User: The target is the bacterial 3-deoxy-D-manno-octulosonate 8-phosphate phosphatase KdsC: MYNGLTERARAIRMVITDCDGVLTDNGVYYGAEGEILKRFSIRDGMGVERLRTLAGIATGIVTGEQSPSIRRRAEKLGIEECHLGISDKAAVLQSIACRRTLPLAAIAYIGDDINDLGAMSLAGLCACPTDALPEVKNRADFICTQAGGHGAFREFAELILAAHIKS

The starting binder is a nanobody: QVQLVESGGGLVQAGGSLRLSCAASGITVSDFNMAWYRQDPGKQRALVARINAQGYLRYDDSVKGRFTISRDNAKNTVHLQMNSLKPEDTAVYYCNAPDFPKLEEYWGQGTQVTVSS

Here is the predicted structure of the unmutated complex.
């Protein structure tokens, strides 16, 4: 049962994000030894910090990827919920909600691809970057104007933060 | 001042059709996520259909294939075409537009749809 989008943003106490296509632009840099680097946006990192310090809202990462750069970025940002190698993102979202004693209505989710749809359906509020797949855009409550890896996470974070501060 | 005014509700037999309209003033419907919600007696409002500013559509599973949301930018109006109506579609239908920059949510006054068996 859903109220309007602004009221739902006000109820959010935790934000869970996919990594590739949201925190990154879906690019990976390969060398002779395999994957070397992922690129992250400094703007998104500030979104994580502002949610935490200004509203007490934690951020988590749930991704099918196992890249060490994701864990290192999570450590840099103080993200405690960093779930790599995940095939069932919806199940992990439920597990996080249970452990933190949060209703799913209090969890926001941002994703960009088909494997995010399950988690997006469970979350109290869901979003996607402007360059997400069309099916994901159809499901999203809020479509960011920014692309993945280029401020989409920050845009969603600021929407949620504004609902908590200005009310 | 923003106003959303719904019209087109009424009594219809099961299997029939209705077309709801939401006339907007104070906003441009093509810039907003426009939605229809419905409220059964004693329940909270539930999303029926949404057309976002980018033109992407979302429907509640119970209405997919029967209802169509659209907008008429020239008339600044959003429509809900409701076909193959069922008694469980009986509700007050509300037009909605969230304004995230202003942290406001605009609602119409609602229009009653009653589907008799």

Where do they meet?

Advisor: All structures and effects on binding here are computed, not measured. Numbering runs sequentially along each chain, without an antibody scheme.

The nanobody's CDR2 lies along target residues K137 to I143. Binder R50, L57 and R58 hydrogen-bond to this stretch, R58 forms a salt bridge with D141, and Y56 rests against K137, N138 and I143. CDR3 covers the target's N-terminal region and the helix bearing L159. This design is the first reference, and any variant that outscores the reference takes its place.

User: What do Y56H and L57A do in the first trial?

Advisor: Predicted binding is greatly reduced. Binder Y56 hydrogen-bonds to target K137, and L57 bonds to N138 through its backbone. The variant has no reliable pose. Alanine can make the same backbone bond, so lost side-chain bulk may be the cause.

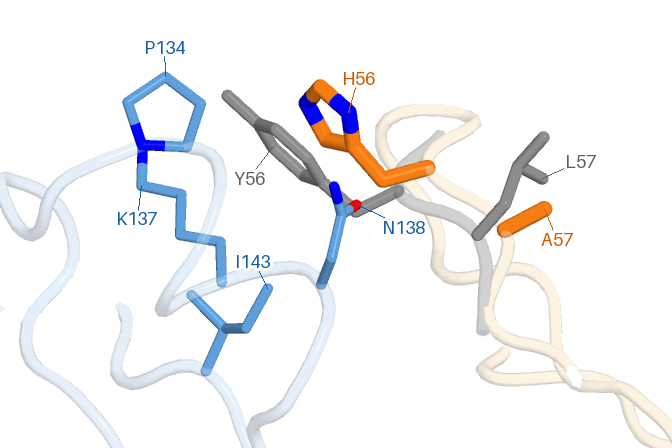
Y56H and L57A overlaid on the reference pose near target P134, K137, N138 and I143, with old side chains gray, new ones orange and target residues blue. Only one of the repeated predictions is pictured each time, with dashes for its possible hydrogen bonds; only those that persist from model to model count as bonds in the text.

User: What about D99I with P101R?

Advisor: Predicted affinity falls, and the pose becomes uncertain. Neither original CDR3 residue touches the target consistently, so contacts don't explain this. The loop's shape may depend on them.

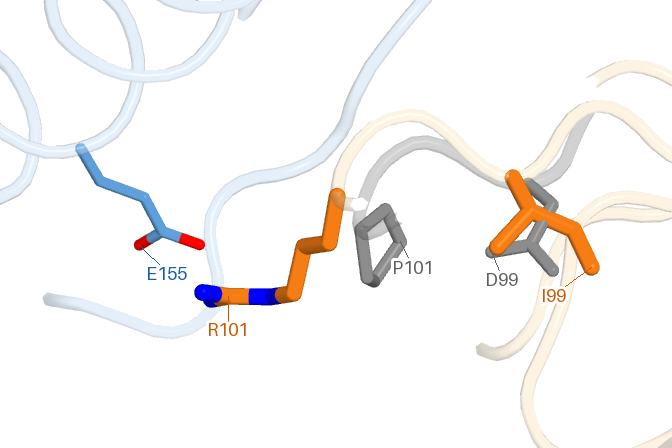
D99I and P101R with target E155.

User: And R50Y with Y56F?

Advisor: This is expected to be a much weaker binder, with no dependable placement. Binder R50 donates hydrogen bonds to the target backbone at N138 and A140, which tyrosine may struggle to reproduce. Phenylalanine also lacks Y56's hydroxyl. Either replacement could be responsible.

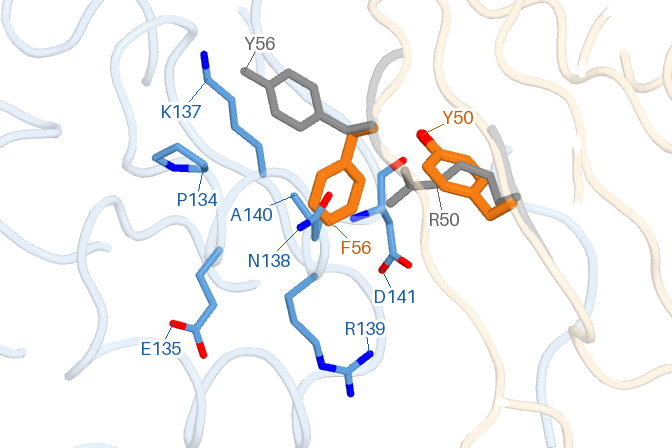
R50Y and Y56F overlaid on the reference pose beside target P134, E135 and K137 to D141.

User: How does F100L fare?

Advisor: Predicted binding is improved, and this becomes the reference. Binder F100 sits against target L5, T6 and L159. Leucine keeps these contacts and adds F142, although Y56 loses its hydrogen bond to K137. A smaller, flexible side chain may settle better into this mostly hydrophobic patch.

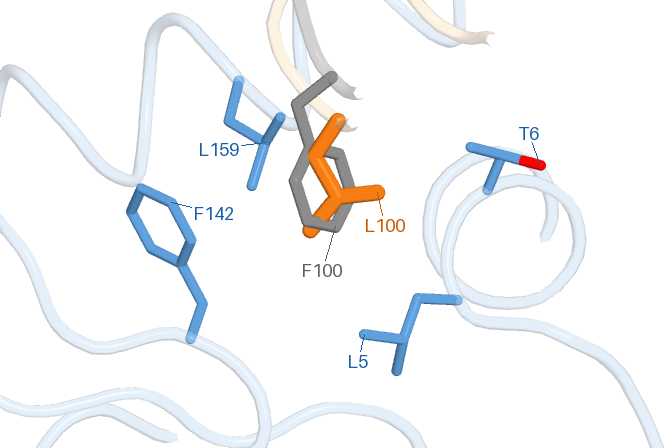
F100L among target L5, T6, F142 and L159.

User: What happens with Q54V?

Advisor: The predicted effect is strongly negative. Binder Q54 only grazes target I143, yet valine leaves the complex without a trustworthy pose. So faint a contact doesn't account for that. Valine's branching may strain CDR2.

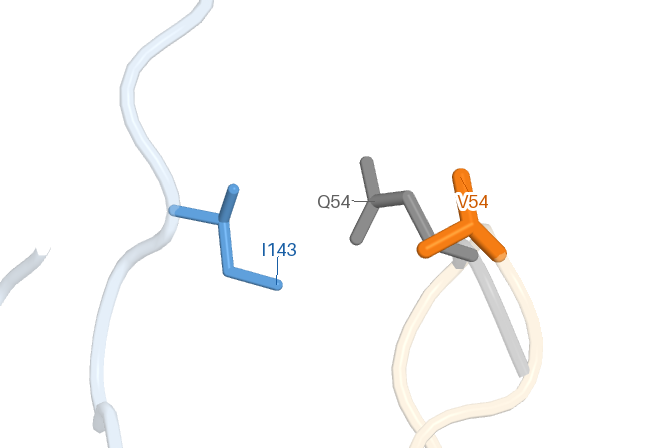
Q54V overlaid on the reference pose near target I143.

User: And R58W together with L100V?

Advisor: Predicted affinity falls sharply, and no clear pose emerges. Tryptophan cannot keep binder R58's salt bridge to target D141, while valine has less reach than L100 into the hydrophobic patch. The trial cannot separate these effects.

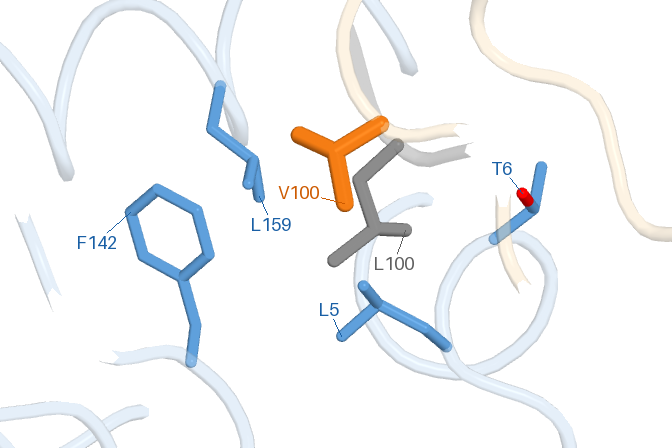
L100V with target L5, T6, F142 and L159.

User: What does R58Q do alone?

Advisor: It is far inferior by the score, with no settled pose. Binder R58 touches target M1 and pairs with D141, despite the positive R8 and R139 nearby. Glutamine would relieve that repulsion but forfeit the salt bridge, which seems to matter more in this reference.

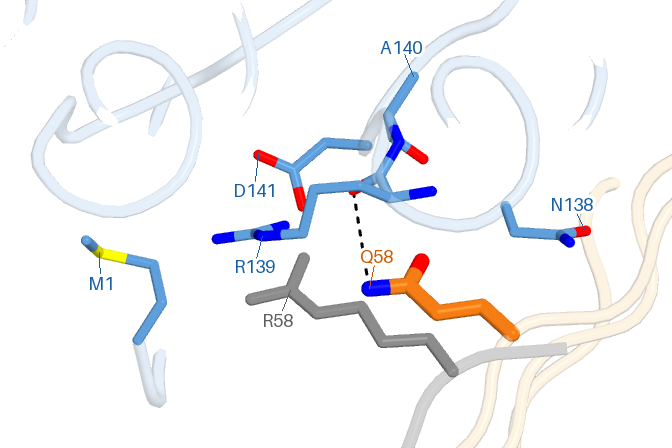
R58Q beside target M1 and N138 to D141.

User: How about R58E with E105T?

Advisor: Predicted binding is heavily reduced, and the placement is unreliable. Glutamate at 58 would face the like-charged target D141. Binder E105 hydrogen-bonds to the target backbone at L5 and T6 and to T6's side chain, and threonine is probably too short to do the same.

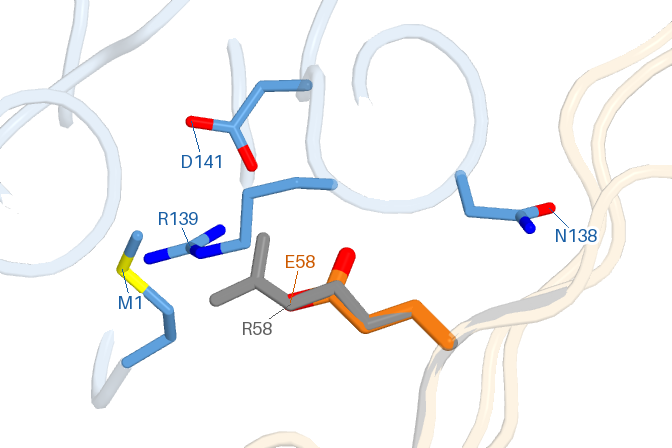
R58E overlaid on the reference pose near target M1, N138, R139 and D141.

User: And Y56M with L100P?

Advisor: A much weaker binder is expected, lacking a credible pose. Methionine removes the ring that binder Y56 lays against target P134, K137, N138 and I143. Proline shortens the side chain at 100 and constrains CDR3. Both loops may lose their fit.

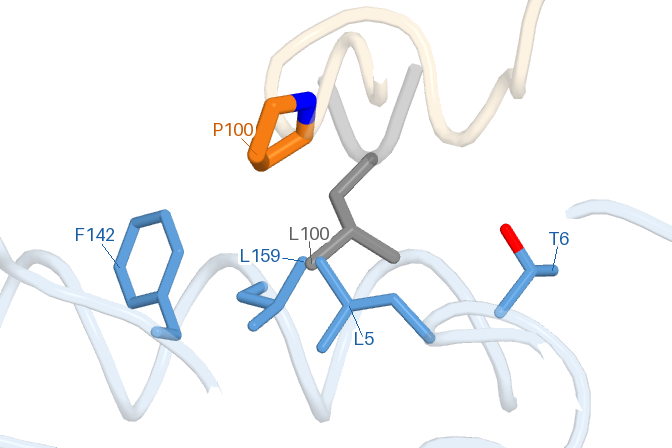
L100P with target L5, T6, F142 and L159.

User: What do N33T and P98A do?

Advisor: Predicted affinity rises greatly, making this the reference, with L100 retained. In CDR1, N33 only brushes target L5 and D141, whereas T33 nestles against L5, plausibly through its methyl group. A98 keeps proline's contact with L5.

Binder R50 also trades its backbone bond at target N138 for one at R139 and gains a salt bridge with D141, though it now lies near R8. That rearrangement may contribute, but neither replacement can be credited alone.

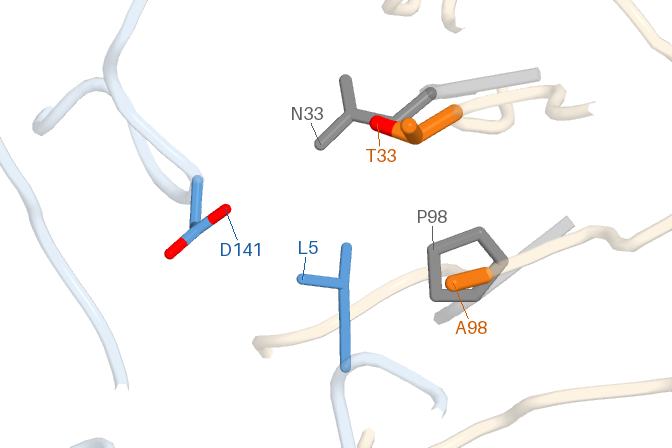
N33T and P98A near target L5 and D141.

User: What about L100T with E105R?

Advisor: The predicted effect is markedly negative, with no convincing pose. Threonine puts a short, polar side chain where binder L100 meets target L5, T6 and L159. Arginine cannot accept the hydrogen bonds that E105 probably receives from the target backbone.

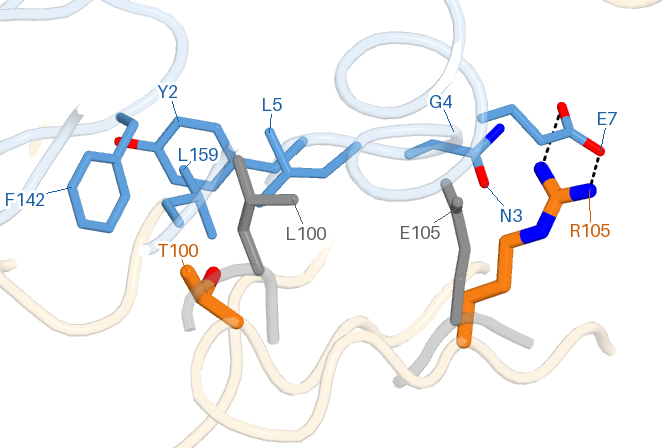
L100T and E105R near target Y2 to L5, E7, F142 and L159.

User: And T33N with L100F?

Advisor: Predicted binding is reduced. Binder N33 still touches target L5, and F100 exchanges T6 for A9, L125 and F142, so a broader contact is not necessarily better. R50 returns to N138 and loses its bonds to R139 and D141, while binder K64 nears the like-charged R139. Since A98 remains, it evidently cannot sustain the reference's advantage alone.

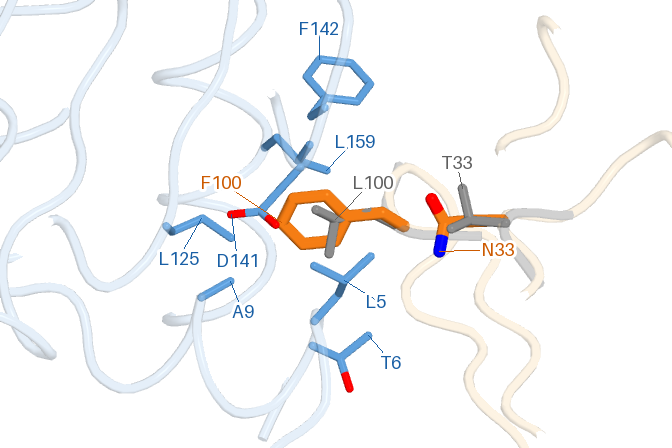
T33N and L100F with target L5, T6, A9, L125, D141, F142 and L159.

User: How do T33E and L100I fare?

Advisor: Predicted affinity falls steeply. Binder E33 only skims target L5 and D141, and its charge may repel the latter. I100 swaps T6 for F142. R50 again shifts to N138, losing its R139 bond and D141 salt bridge.

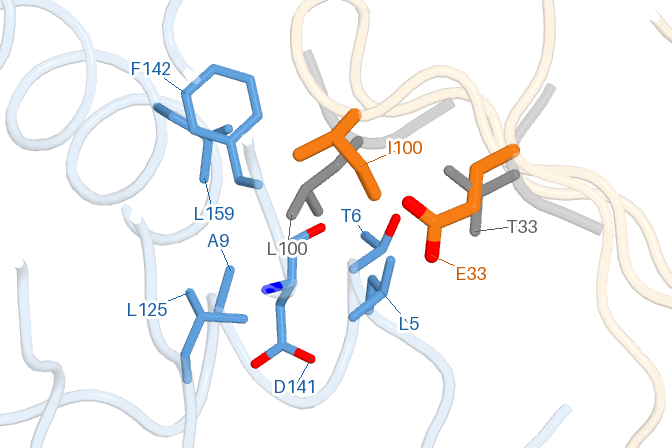
T33E and L100I with target L5, T6, A9, L125, D141, F142 and L159.

User: And L100I with P101A?

Advisor: This is inferior by the score. Binder I100 gains target L125 and F142 but loses T6. Where P101 rests on F142, alanine makes only glancing contact with F142 and L159, and binder L103 loses K166. With T33 retained, R50 keeps its bonds, which suggests that threonine supports that arrangement.

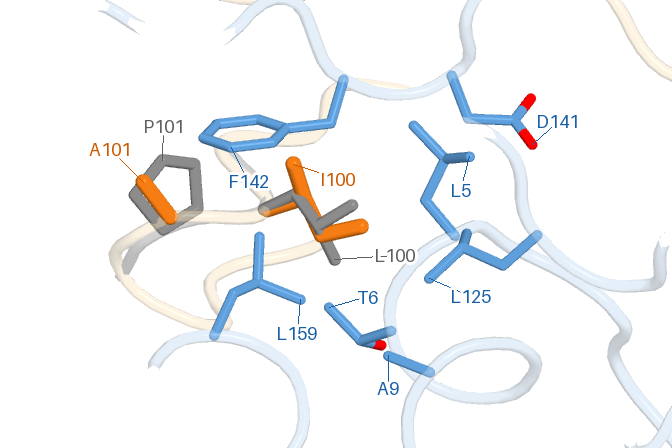
L100I and P101A with target L5, T6, A9, L125, D141, F142 and L159.

User: What do L57F and R58W do?

Advisor: Predicted binding is improved, giving a new reference. Binder F57 preserves the backbone bond to target N138. W58 gives up arginine's bonds to R139 and D141, but lies against M1 and R139 with no charge repulsion. Binder Y37 gains a hydrogen bond to N3's backbone, while R50 comes near the positive R139.

R58W fared badly alongside L100V. It may be tolerated here because R50 now pairs with D141, although the accompanying replacement differs too.

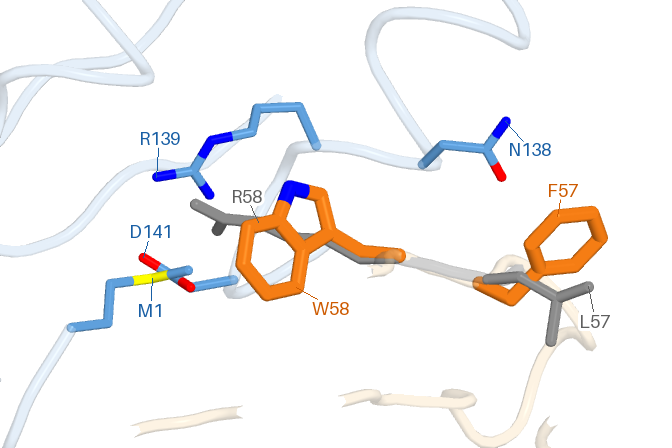
L57F and R58W near target M1, N138, R139 and D141.

User: Which design is best overall?

Advisor: This last one, carrying N33T, L57F, R58W, P98A and F100L. It is expected to be a far stronger binder than the start, and its modelled interface is confident.

Its sequence is: QVQLVESGGGLVQAGGSLRLSCAASGITVSDFTMAWYRQDPGKQRALVARINAQGYFWYDDSVKGRFTISRDNAKNTVHLQMNSLKPEDTAVYYCNAADLPKLEEYWGQGTQVTVSS

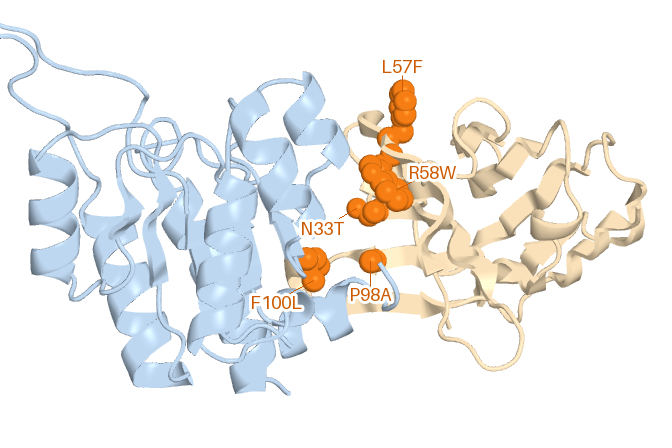
The final complex, with the target pale blue, the binder pale orange and side chains that differ from the start as orange spheres.

User: So what does this target want from a binder?

Advisor: The predictions favor nonpolar cover for target L5, F142 and L159, supplied by binder A98, L100 and P101, with threonine nearby at 33. They also favor a positive partner for target D141, here R50, and hydrogen bonds along the backbone from N138 to A140. Beside these, Y56 provides an aromatic face, and W58 suits M1 and R139 when paired with F57 and with D141 already engaged. Binder E105 supplies an acceptor for the backbone at L5 and T6, while the framework contacts target M1 to G4.

The predictions argue against leaving D141 unpaired, placing acids near it, or putting valine at 54. Short or polar residues at 100 and replacements at 56 or 105 also look risky, though they appear only in combinations.